Designing a minibinder against a Pseudoalteromonas DUF3081 protein

The target was a DUF3081 domain-containing protein from Pseudoalteromonas.

Target sequence: MKNELDSRFLLTVFEHIQKNGEVTSDGKRYQGVTAFADPDGYTIYLQGSGVLLRSGFHNTYHLDYKHDKHKDDLIKKLEYIYKEANA

Starting binder sequence: MREVVRRIIRNVREMHRIIREMAEATDDEDLVEEGYLWARLRENFGESYIKQALEKGDEQAEKELIELLQETIGLKKKLEEVLRELRAAQ

Here is the predicted structure of the unmutated complex.
């Protein structure tokens, strides 16, 4: 069982937000998570709960957050979206 | 503007090369699926970039981005084929 946020998980969530979200100035927002990408196409971002997640190819990601509670909140939102995308 | 488009094209083609080489060298289904998902994502962005170039009247960028989109779709279909073969071997 994987406990990490891998690219399959993150890209699935990102794509679901892109399909179902409301347009924002930076991207699309769904269920409290905003999804956007760099103009040059290498990096995706998921932002919510005061946390910024950045992900690239080779199963890499970085989280920028101030409090573990904020990180936990974002991860729970991403997990909810992931389960919805696979339902 | 034109510099941004060239950077996008260069970066996408480099990623295409990496993904294609990986798909030819691996039997890891999850890794091939990752490549497929990235290619599918870039297909969606490619369509948006072409629309933006058209709106700005940048004919050279439009032409080059259309070519890039065709390459992206080709890679996506190749990755689908590889993935199907790996799944059938299970």
């Amino acid at each position: 069982m994987k406990n990490e946020l891998d690219s399959r998980f993150l890209l699935t969530v990102f794509e679901h937000i892109q399909k179902n979200g409301e347009v924002t100035s930076d991207g699309k927002r769904y269920q409290g998570v905003t999804a956007f990408a760099d103009p040059d196409g290498y990096t995706i971002y998921l932002q919510g709960s005061g946390v910024l997640l950045r992900s690239g190819f080779h199963n890499t990601y970085h989280l920028d957050y101030k409090h573990d509670k904020h990180k936990d909140d974002l991860i729970k939102k991403l997990e909810y979206i992931y389960k919805e995308a696979n339902a | 503007m034109r510099e941004v488009v060239r950077r996008i094209i260069r970066n996408v083609r480099e990623m295409h090369r990496i993904i294609r080489e990986m798909a030819e060298a691996t039997d890891d289904e999850d890794l091939v699926e990752e490549g497929y998902l990235w290619a599918r994502l870039r297909e969606n962005f490619g369509e948006s970039y072409i629309k933006q170039a058209l709106e700005k009247g940048d004919e050279q960028a439009e032409k080059e981005l259309i070519e890039l989109l065709q390459e992206t779709i080709g890679l996506k279909k190749k990755l689908e084929e590889v993935l199907r073969e790996l799944r059938a071997a299970q």

All structures and binding outcomes described here were predicted by computer rather than measured.

The first candidate made two substitutions in the binder, Met15Ile and Leu41Lys. Its complex with the target was predicted to be far looser than that of the starting design, which remained the incumbent. Met15, on the binder's first helix, had rested against the target's Tyr42 and Phe57, while Leu41, on the second helix, met the target's Phe14. The variant had no reliable bound structure. Branched isoleucine may have fitted poorly, or charged lysine may have been costly to bury.

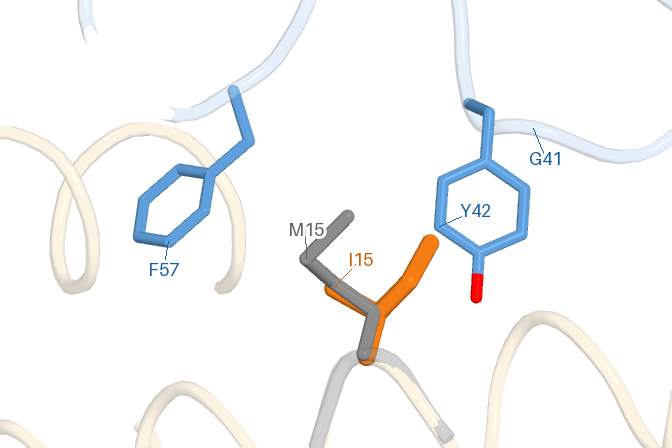
Met15Ile laid onto the earlier design's pose, with the old side chain in gray, the new one in orange, and the target's Gly41, Tyr42 and Phe57 in blue. These views use one predicted model apiece and draw its polar contacts as dashes; the text counts only contacts that most of the models share.

Carrying Asn11Leu, Glu33Leu and Arg40Gln, the binder was predicted to bind worse than the incumbent. Its Asn11 had hydrogen-bonded to the target's Asp40, and its Glu33 and Arg40 had formed salt bridges with the target's Arg8 and Glu15, respectively. The candidate could not be placed with confidence, but removing these polar groups together was a plausible cost.

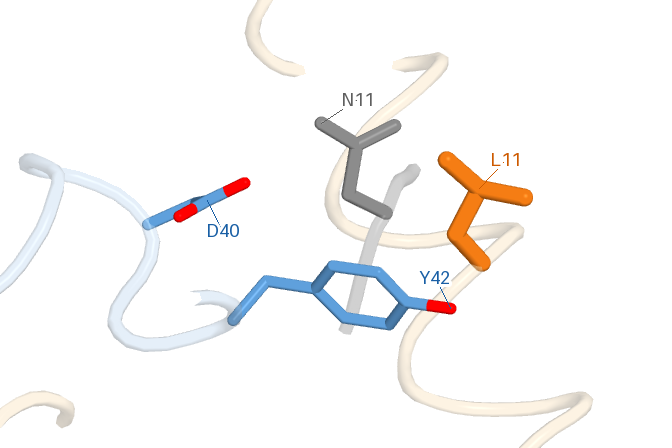
Asn11Leu beside the target's Asp40 and Tyr42.

Modelling said that Asn11Glu with Glu34Asp weakened the interface. The first put a negative charge where the binder had met the target's acidic Asp40. The second shortened a side chain that had hydrogen-bonded to the target's Ser7 and leaned on its Phe57. Repulsion and lost reach were both possible, with no dependable structure to decide between them.

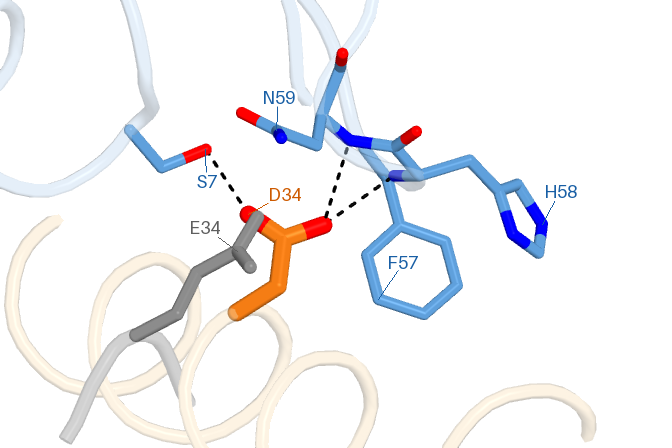
Glu34Asp with the target's Ser7, Phe57, His58 and Asn59.

With Glu33Asp and Glu34Lys, binding was expected to decrease relative to the incumbent. No convincing complex emerged. Aspartate kept the charge that had paired with the target's Arg8, though on a shorter arm, while lysine reversed the charge facing the target's Ser7 and could not accept a hydrogen bond from it.

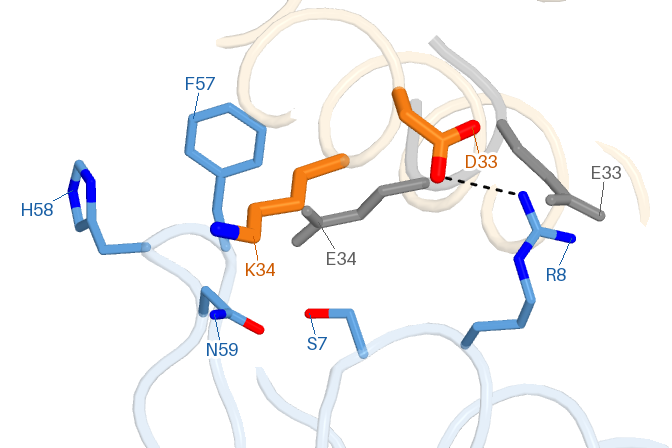
Glu34Lys and Glu33Asp with the target's Ser7, Arg8 and Phe57.

The binder bearing Glu34Gly and Arg40Asn was predicted to form a looser complex than the incumbent, and its placement was uncertain. Glycine left no side chain to meet the target's Ser7 and Phe57, and it also tends to destabilize helices. Neutral asparagine could not replace the salt bridge to the target's Glu15.

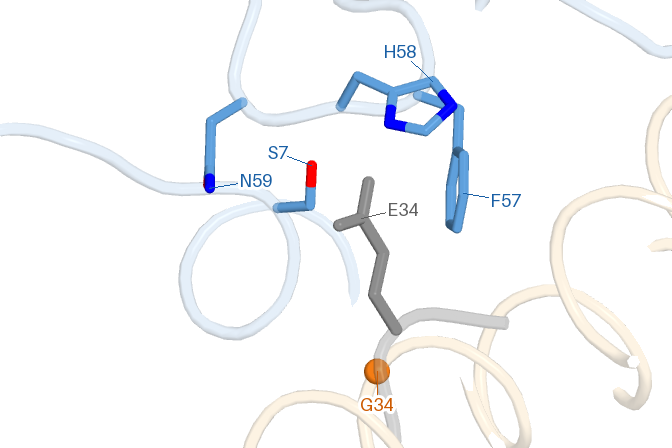
Glu34Gly with the target's Ser7, Phe57, His58 and Asn59.

A candidate carrying Ile18Ala, Glu33Phe and Arg40Glu bound worse than the incumbent in the predictions. Alanine trimmed a side chain that had touched the target's Phe57, phenylalanine removed the charge paired with its Arg8, and glutamate put a like charge opposite its Glu15. Without a trustworthy bound structure, each remained a suspect.

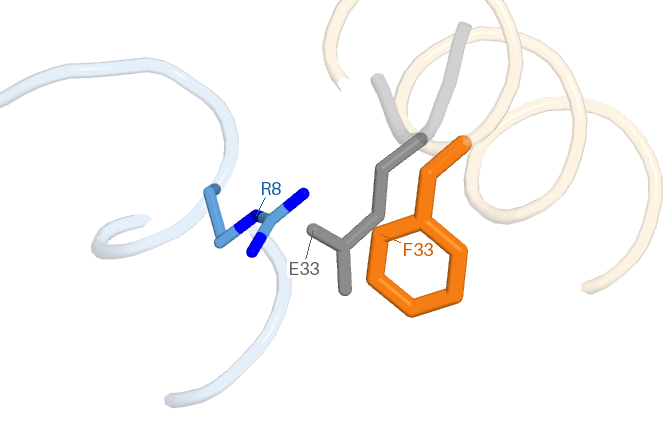
Glu33Phe beside the target's Arg8.

According to the model, Asn11Asp with Met15Glu weakened the interface. Both added negative charge to the binder's first helix, one beside the target's Asp40 and the other where methionine had covered the target's Tyr42 and Phe57. An acidic, aromatic patch would probably disfavor both, although the variant's position was unresolved.

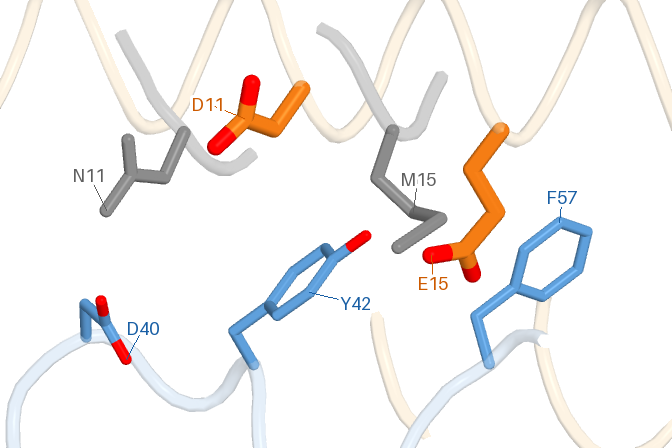
Met15Glu and Asn11Asp with the target's Asp40, Tyr42 and Phe57.

With Glu33Trp and Tyr49Asn, binding was expected to stay about level with the incumbent. Tryptophan traded the salt bridge to the target's Arg8 for packing against it, a familiar arrangement for an aromatic ring and an arginine. Asparagine lost tyrosine's hydrogen bond to the backbone of the target's Pro39. Elsewhere, the binder's Arg42 stopped packing against the target's Gly41, but its Asn11 and Val12 settled against the target's Asp40 and its His16 hydrogen-bonded to the target's Tyr42. Gains may have offset losses, and the starting design was kept.

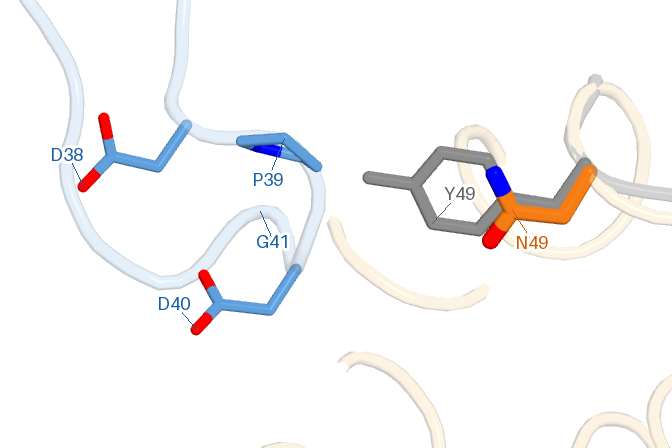
Tyr49Asn beside the target's Asp38, Pro39, Asp40 and Gly41.

The complex bearing Glu33Met and Glu34Asp was modelled as looser than the incumbent's, with no well-defined arrangement. Methionine gave up the salt bridge to the target's Arg8, but the previous candidate had tolerated that loss. Suspicion therefore leaned toward aspartate's shorter reach to the target's Ser7 and Phe57, though methionine might simply have been a poorer substitute than tryptophan.

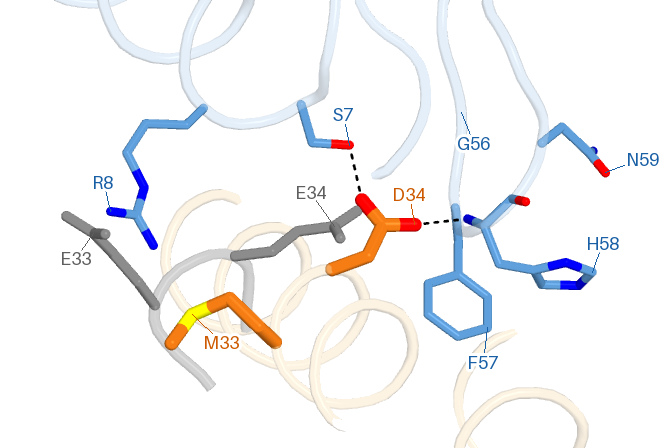
Glu34Asp and Glu33Met with the target's Ser7, Arg8 and Phe57.

Carrying Phe45Leu, Tyr49Arg and Leu75Phe, the binder was predicted to bind far better, and it became the new incumbent. The smaller Leu45 kept contact with the target's Ala37 but left its Phe14. Arg49, a long hydrogen-bond donor, preserved the bond to the backbone of the target's Pro39 and added packing against that residue. Position 75, on the binder's third helix, had no steady target contact before or after.

Meanwhile, the binder's Asn11 and Val12 gained packing against the target's Asp40, and its Trp38 reached the target's Ser55, while its Met15 left the target's Phe57. The helices may have seated better overall, but no single substitution could claim the credit.

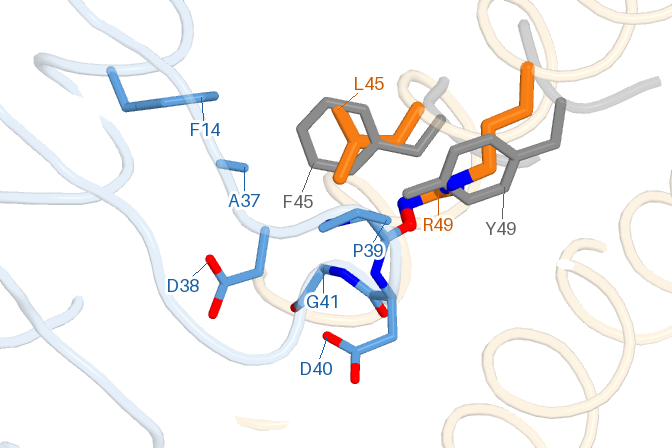
Tyr49Arg and Phe45Leu with the target's Phe14, Ala37 and Pro39.

Modelling said that Glu34Asp with Ser48Phe greatly weakened the new incumbent's interface. The binder's Glu34 had hydrogen-bonded to the target's Ser7 and to the backbone of its His58 and Asn59, linking a helix to a loop. Aspartate, one carbon shorter, only grazed Ser7 and Asn59. Binder position 48 made no lasting contact in either form, so lost reach seemed the likelier cause.

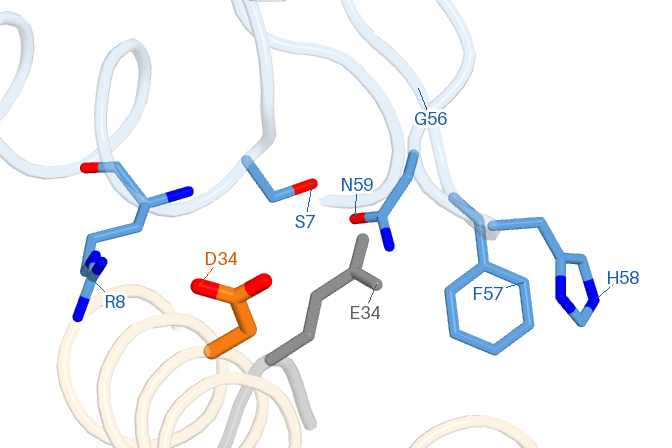
Glu34Asp with the target's Ser7, His58 and Asn59.

With Glu34Thr and Leu37Phe, binding was expected to fall far below the incumbent's, and no reliable complex was found. Threonine was probably too short to reproduce glutamate's hydrogen bonds, while phenylalanine added bulk where the binder's Leu37 had fitted against the target's Arg8.

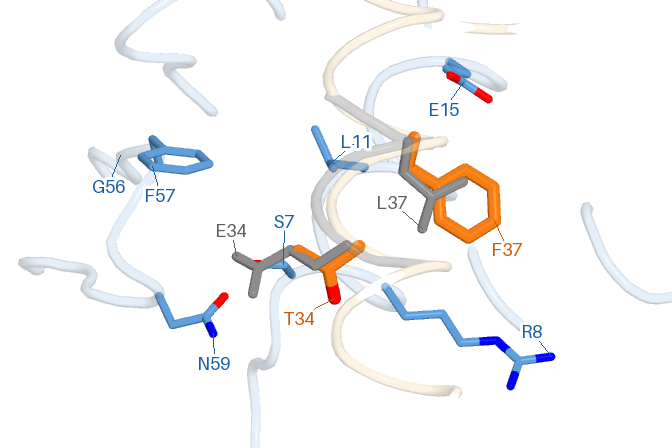
Glu34Thr and Leu37Phe with the target's Ser7, Arg8, Leu11 and Phe57.

The binder bearing Val12Ile, Glu34Asp and Arg49Leu was predicted to form a far looser complex than the incumbent. Isoleucine kept valine's contact with the target's Asp40. Aspartate held on to the target's Ser7 and Phe57 but lost the backbone of its His58 and Asn59, and leucine scarcely reached its Pro39. The binder's Arg42 also lost its hydrogen bond to the target's Gly41, suggesting a broadly poorer grip on the target's loop backbones.

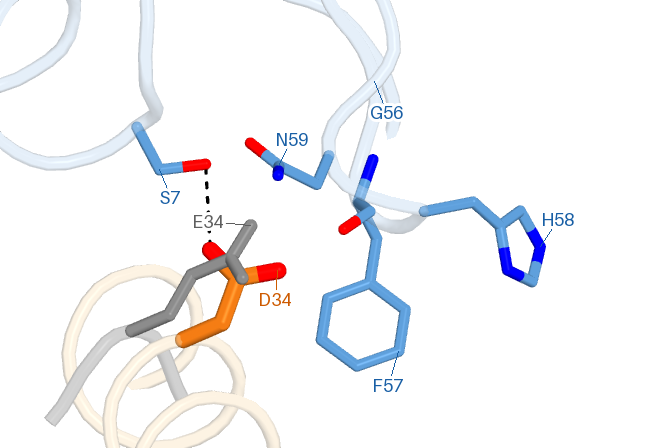
Glu34Asp with the target's Ser7 and Gly56 through Asn59.

Carrying Met15Leu and Leu41Gln, the binder bound far worse than the incumbent in the predictions. Its Leu15 still met the target's Tyr42, and its Gln41 kept the target's Phe14 and Ile44 while exchanging Gly41 for Leu11. The binder's Trp38 gained a hydrogen bond to the target's Ser7, and its Val12 left the target's Asp40. These modest changes did not explain so large a drop, though burying a polar amide among hydrophobic residues may have contributed.

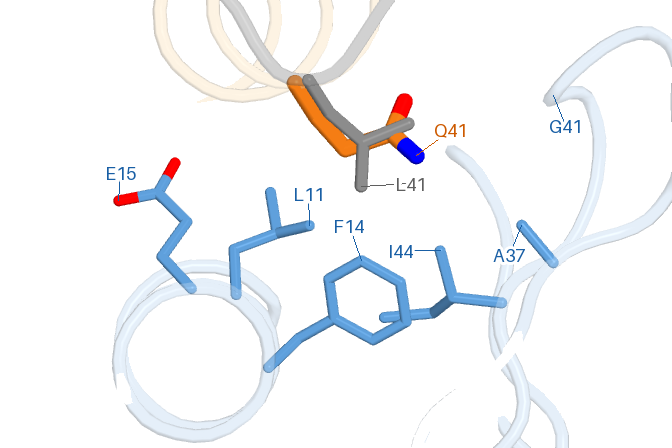
Leu41Gln among the target's Leu11, Phe14 and Ile44.

The model indicated that Asp30Glu, Glu34Asn and Arg49Leu left the interface much weaker than the incumbent's. The binder's Asp30 had only brushed the target's Arg8, and the longer glutamate came close to the target's Asp6, where repulsion was likely. Asparagine and leucine lost their predecessors' hydrogen bonds, and the binder's Trp38 slipped off the target's Ser55.

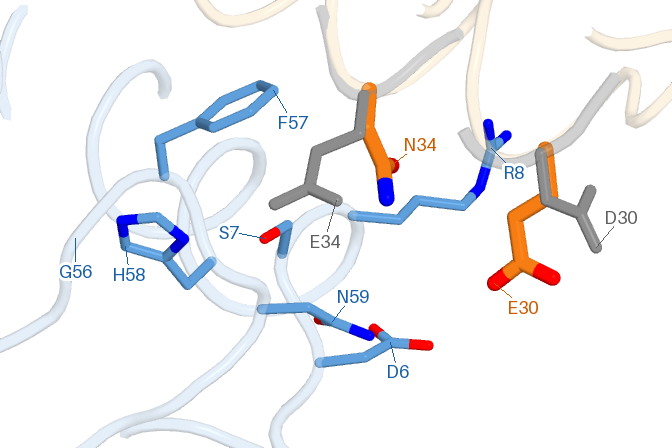
Glu34Asn and Asp30Glu with the target's Asp6, Ser7, Arg8 and Asn59.

With Asp30Tyr, Glu34His and Leu41Ile, binding was expected to decrease relative to the incumbent. Tyrosine lay against the target's Arg8, and histidine hydrogen-bonded to its Ser7, Asn59 and Phe57 backbone. Isoleucine touched the target's Leu11 and Phe14 but lost its Gly41 and Ile44. Other packing was both gained and lost, with the binder's Trp38 leaving the target's Ser55 and Gly56. Histidine's bonds may have limited the damage, but the mixed contacts gave no clear explanation.

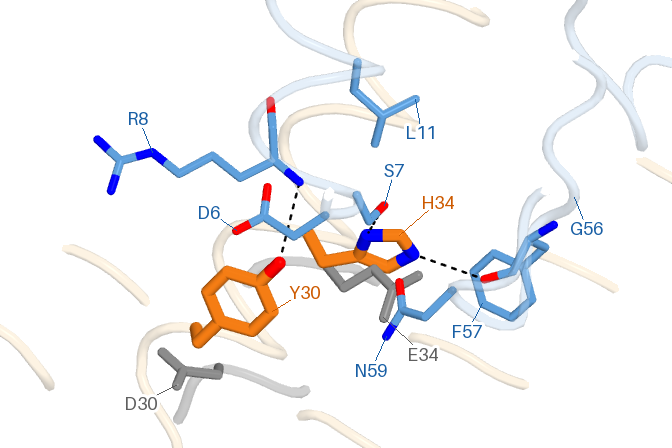
Glu34His and Asp30Tyr with the target's Ser7, Arg8, Phe57 and Asn59.

The complex bearing Met15Phe and Arg42Tyr was computed to be far looser than the incumbent's. Both positions kept their partners, phenylalanine meeting the target's Tyr42 and the new tyrosine bonding to the backbone of the target's Gly41. However, the binder's Val12 and Arg49 lost the target's Asp40 and Pro39, respectively. Rigid rings in place of flexible chains may have nudged the binder away from that loop.

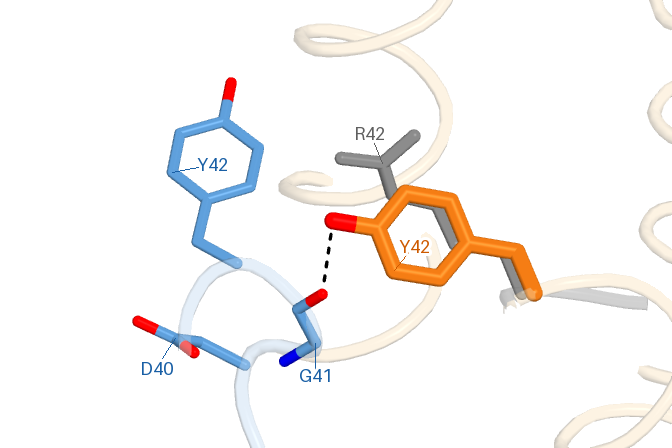
Arg42Tyr beside the target's Asp40, Gly41 and Tyr42.

Carrying Tyr36Arg and Ser48Phe, the binder was predicted to bind far better and took over as the incumbent. Serine had made no steady contact, whereas phenylalanine lay against the target's Lys19, whose long side chain can suit an aromatic ring. The whole binder also shifted. Its Ile8 and Asn11 let go of the target's Pro39 and Asp40, while its Leu31, Leu37 and Trp38 gained the target's His58, Ser7 and Thr43, respectively.

Binder position 36 had no steady target contact in either form. Still, phenylalanine could not take sole credit, since it had failed to engage the target when paired with Glu34Asp. Its value may have depended on keeping Glu34 or on adding Arg36 to the binder.

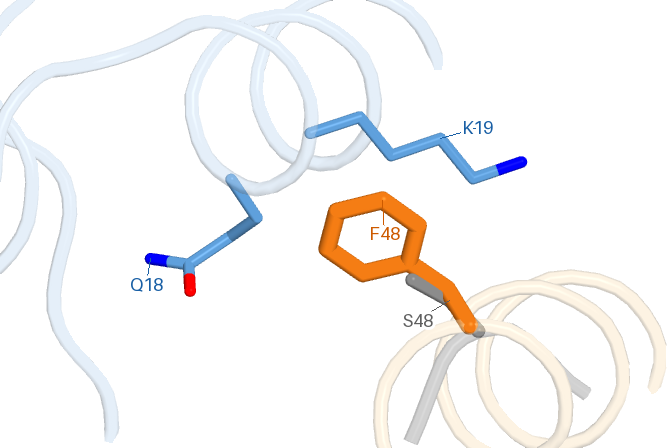
Ser48Phe beside the target's Gln18 and Lys19, with the old binder laid onto the new pose.

Modelling said that Leu45Asn with Gly74His greatly weakened the interface, so the incumbent stayed. In the shifted pose, the binder's Leu45 had nestled among the target's Phe14, Glu15, Gln18 and Lys19, and polar asparagine kept none of those contacts. Histidine, on the third helix, pressed against the target's Tyr42, which glycine had hardly touched. Among other changes, the binder's Phe48 left the target's Lys19, and its Phe75 lost a backbone hydrogen bond with the target's Asp40. Lost hydrophobic packing, crowding by histidine, or both could have been responsible.

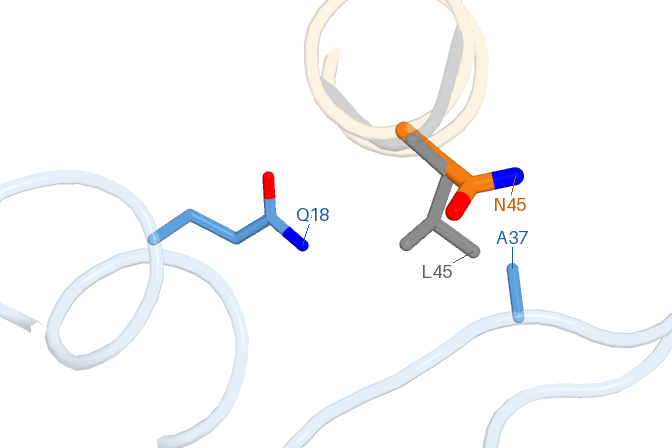
Leu45Asn with the target's Gln18 and Ala37, with the old binder laid onto the new pose.

The best design overall carried Tyr36Arg, Phe45Leu, Ser48Phe, Tyr49Arg and Leu75Phe. It was predicted to bind far better than the starting design, through a confidently modelled interface on its second and third helices.

Final binder sequence: MREVVRRIIRNVREMHRIIREMAEATDDEDLVEEGRLWARLRENLGEFRIKQALEKGDEQAEKELIELLQETIGFKKKLEEVLRELRAAQ

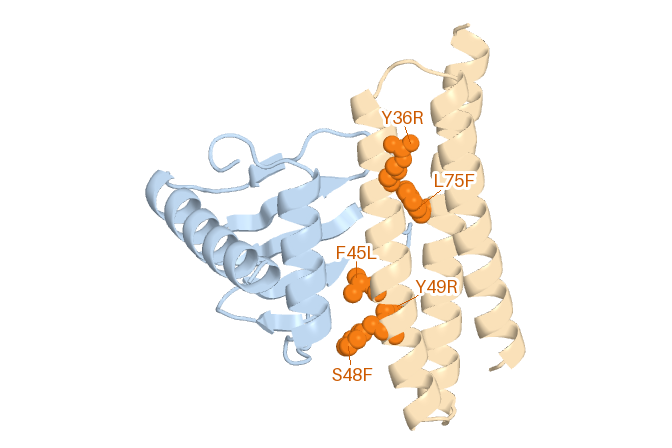
The whole final complex, with the target in pale blue, the binder in pale orange, and side chains that differ from the start as orange spheres.

Against this target, the predictions favored a hydrophobic stripe along the binder's second helix. A large aromatic, Trp38, sat among the target's Leu11, Tyr42, Thr43, Ile44, Gly56 and Phe57. Leucines at binder positions 37, 41 and 45, followed by Phe48, tracked the target's helix from Ser7 to Lys19. The binder's Leu31, together with Phe75, Lys78 and Leu79 from its third helix, gathered around the target's Phe57.

Around that stripe, the predictions favored polar side chains long enough to reach loop backbones: the binder's Glu34 for the target's His58, and its Arg42 for the target's Gly41. Every candidate that replaced Glu34 fared worse, although none changed it alone. The binder's Asn44 hydrogen-bonded to the target's Glu15, and its Glu33 paired with the target's Arg8, where tryptophan was also tolerated in one combination.

Because substitutions always came in groups, the warnings were inferences. The predictions argued against shortening binder position 34, putting polar residues at 41 or 45, replacing Met15 while the first helix was engaged, and bringing negative charges toward the target's Asp6, Glu15 or Asp40.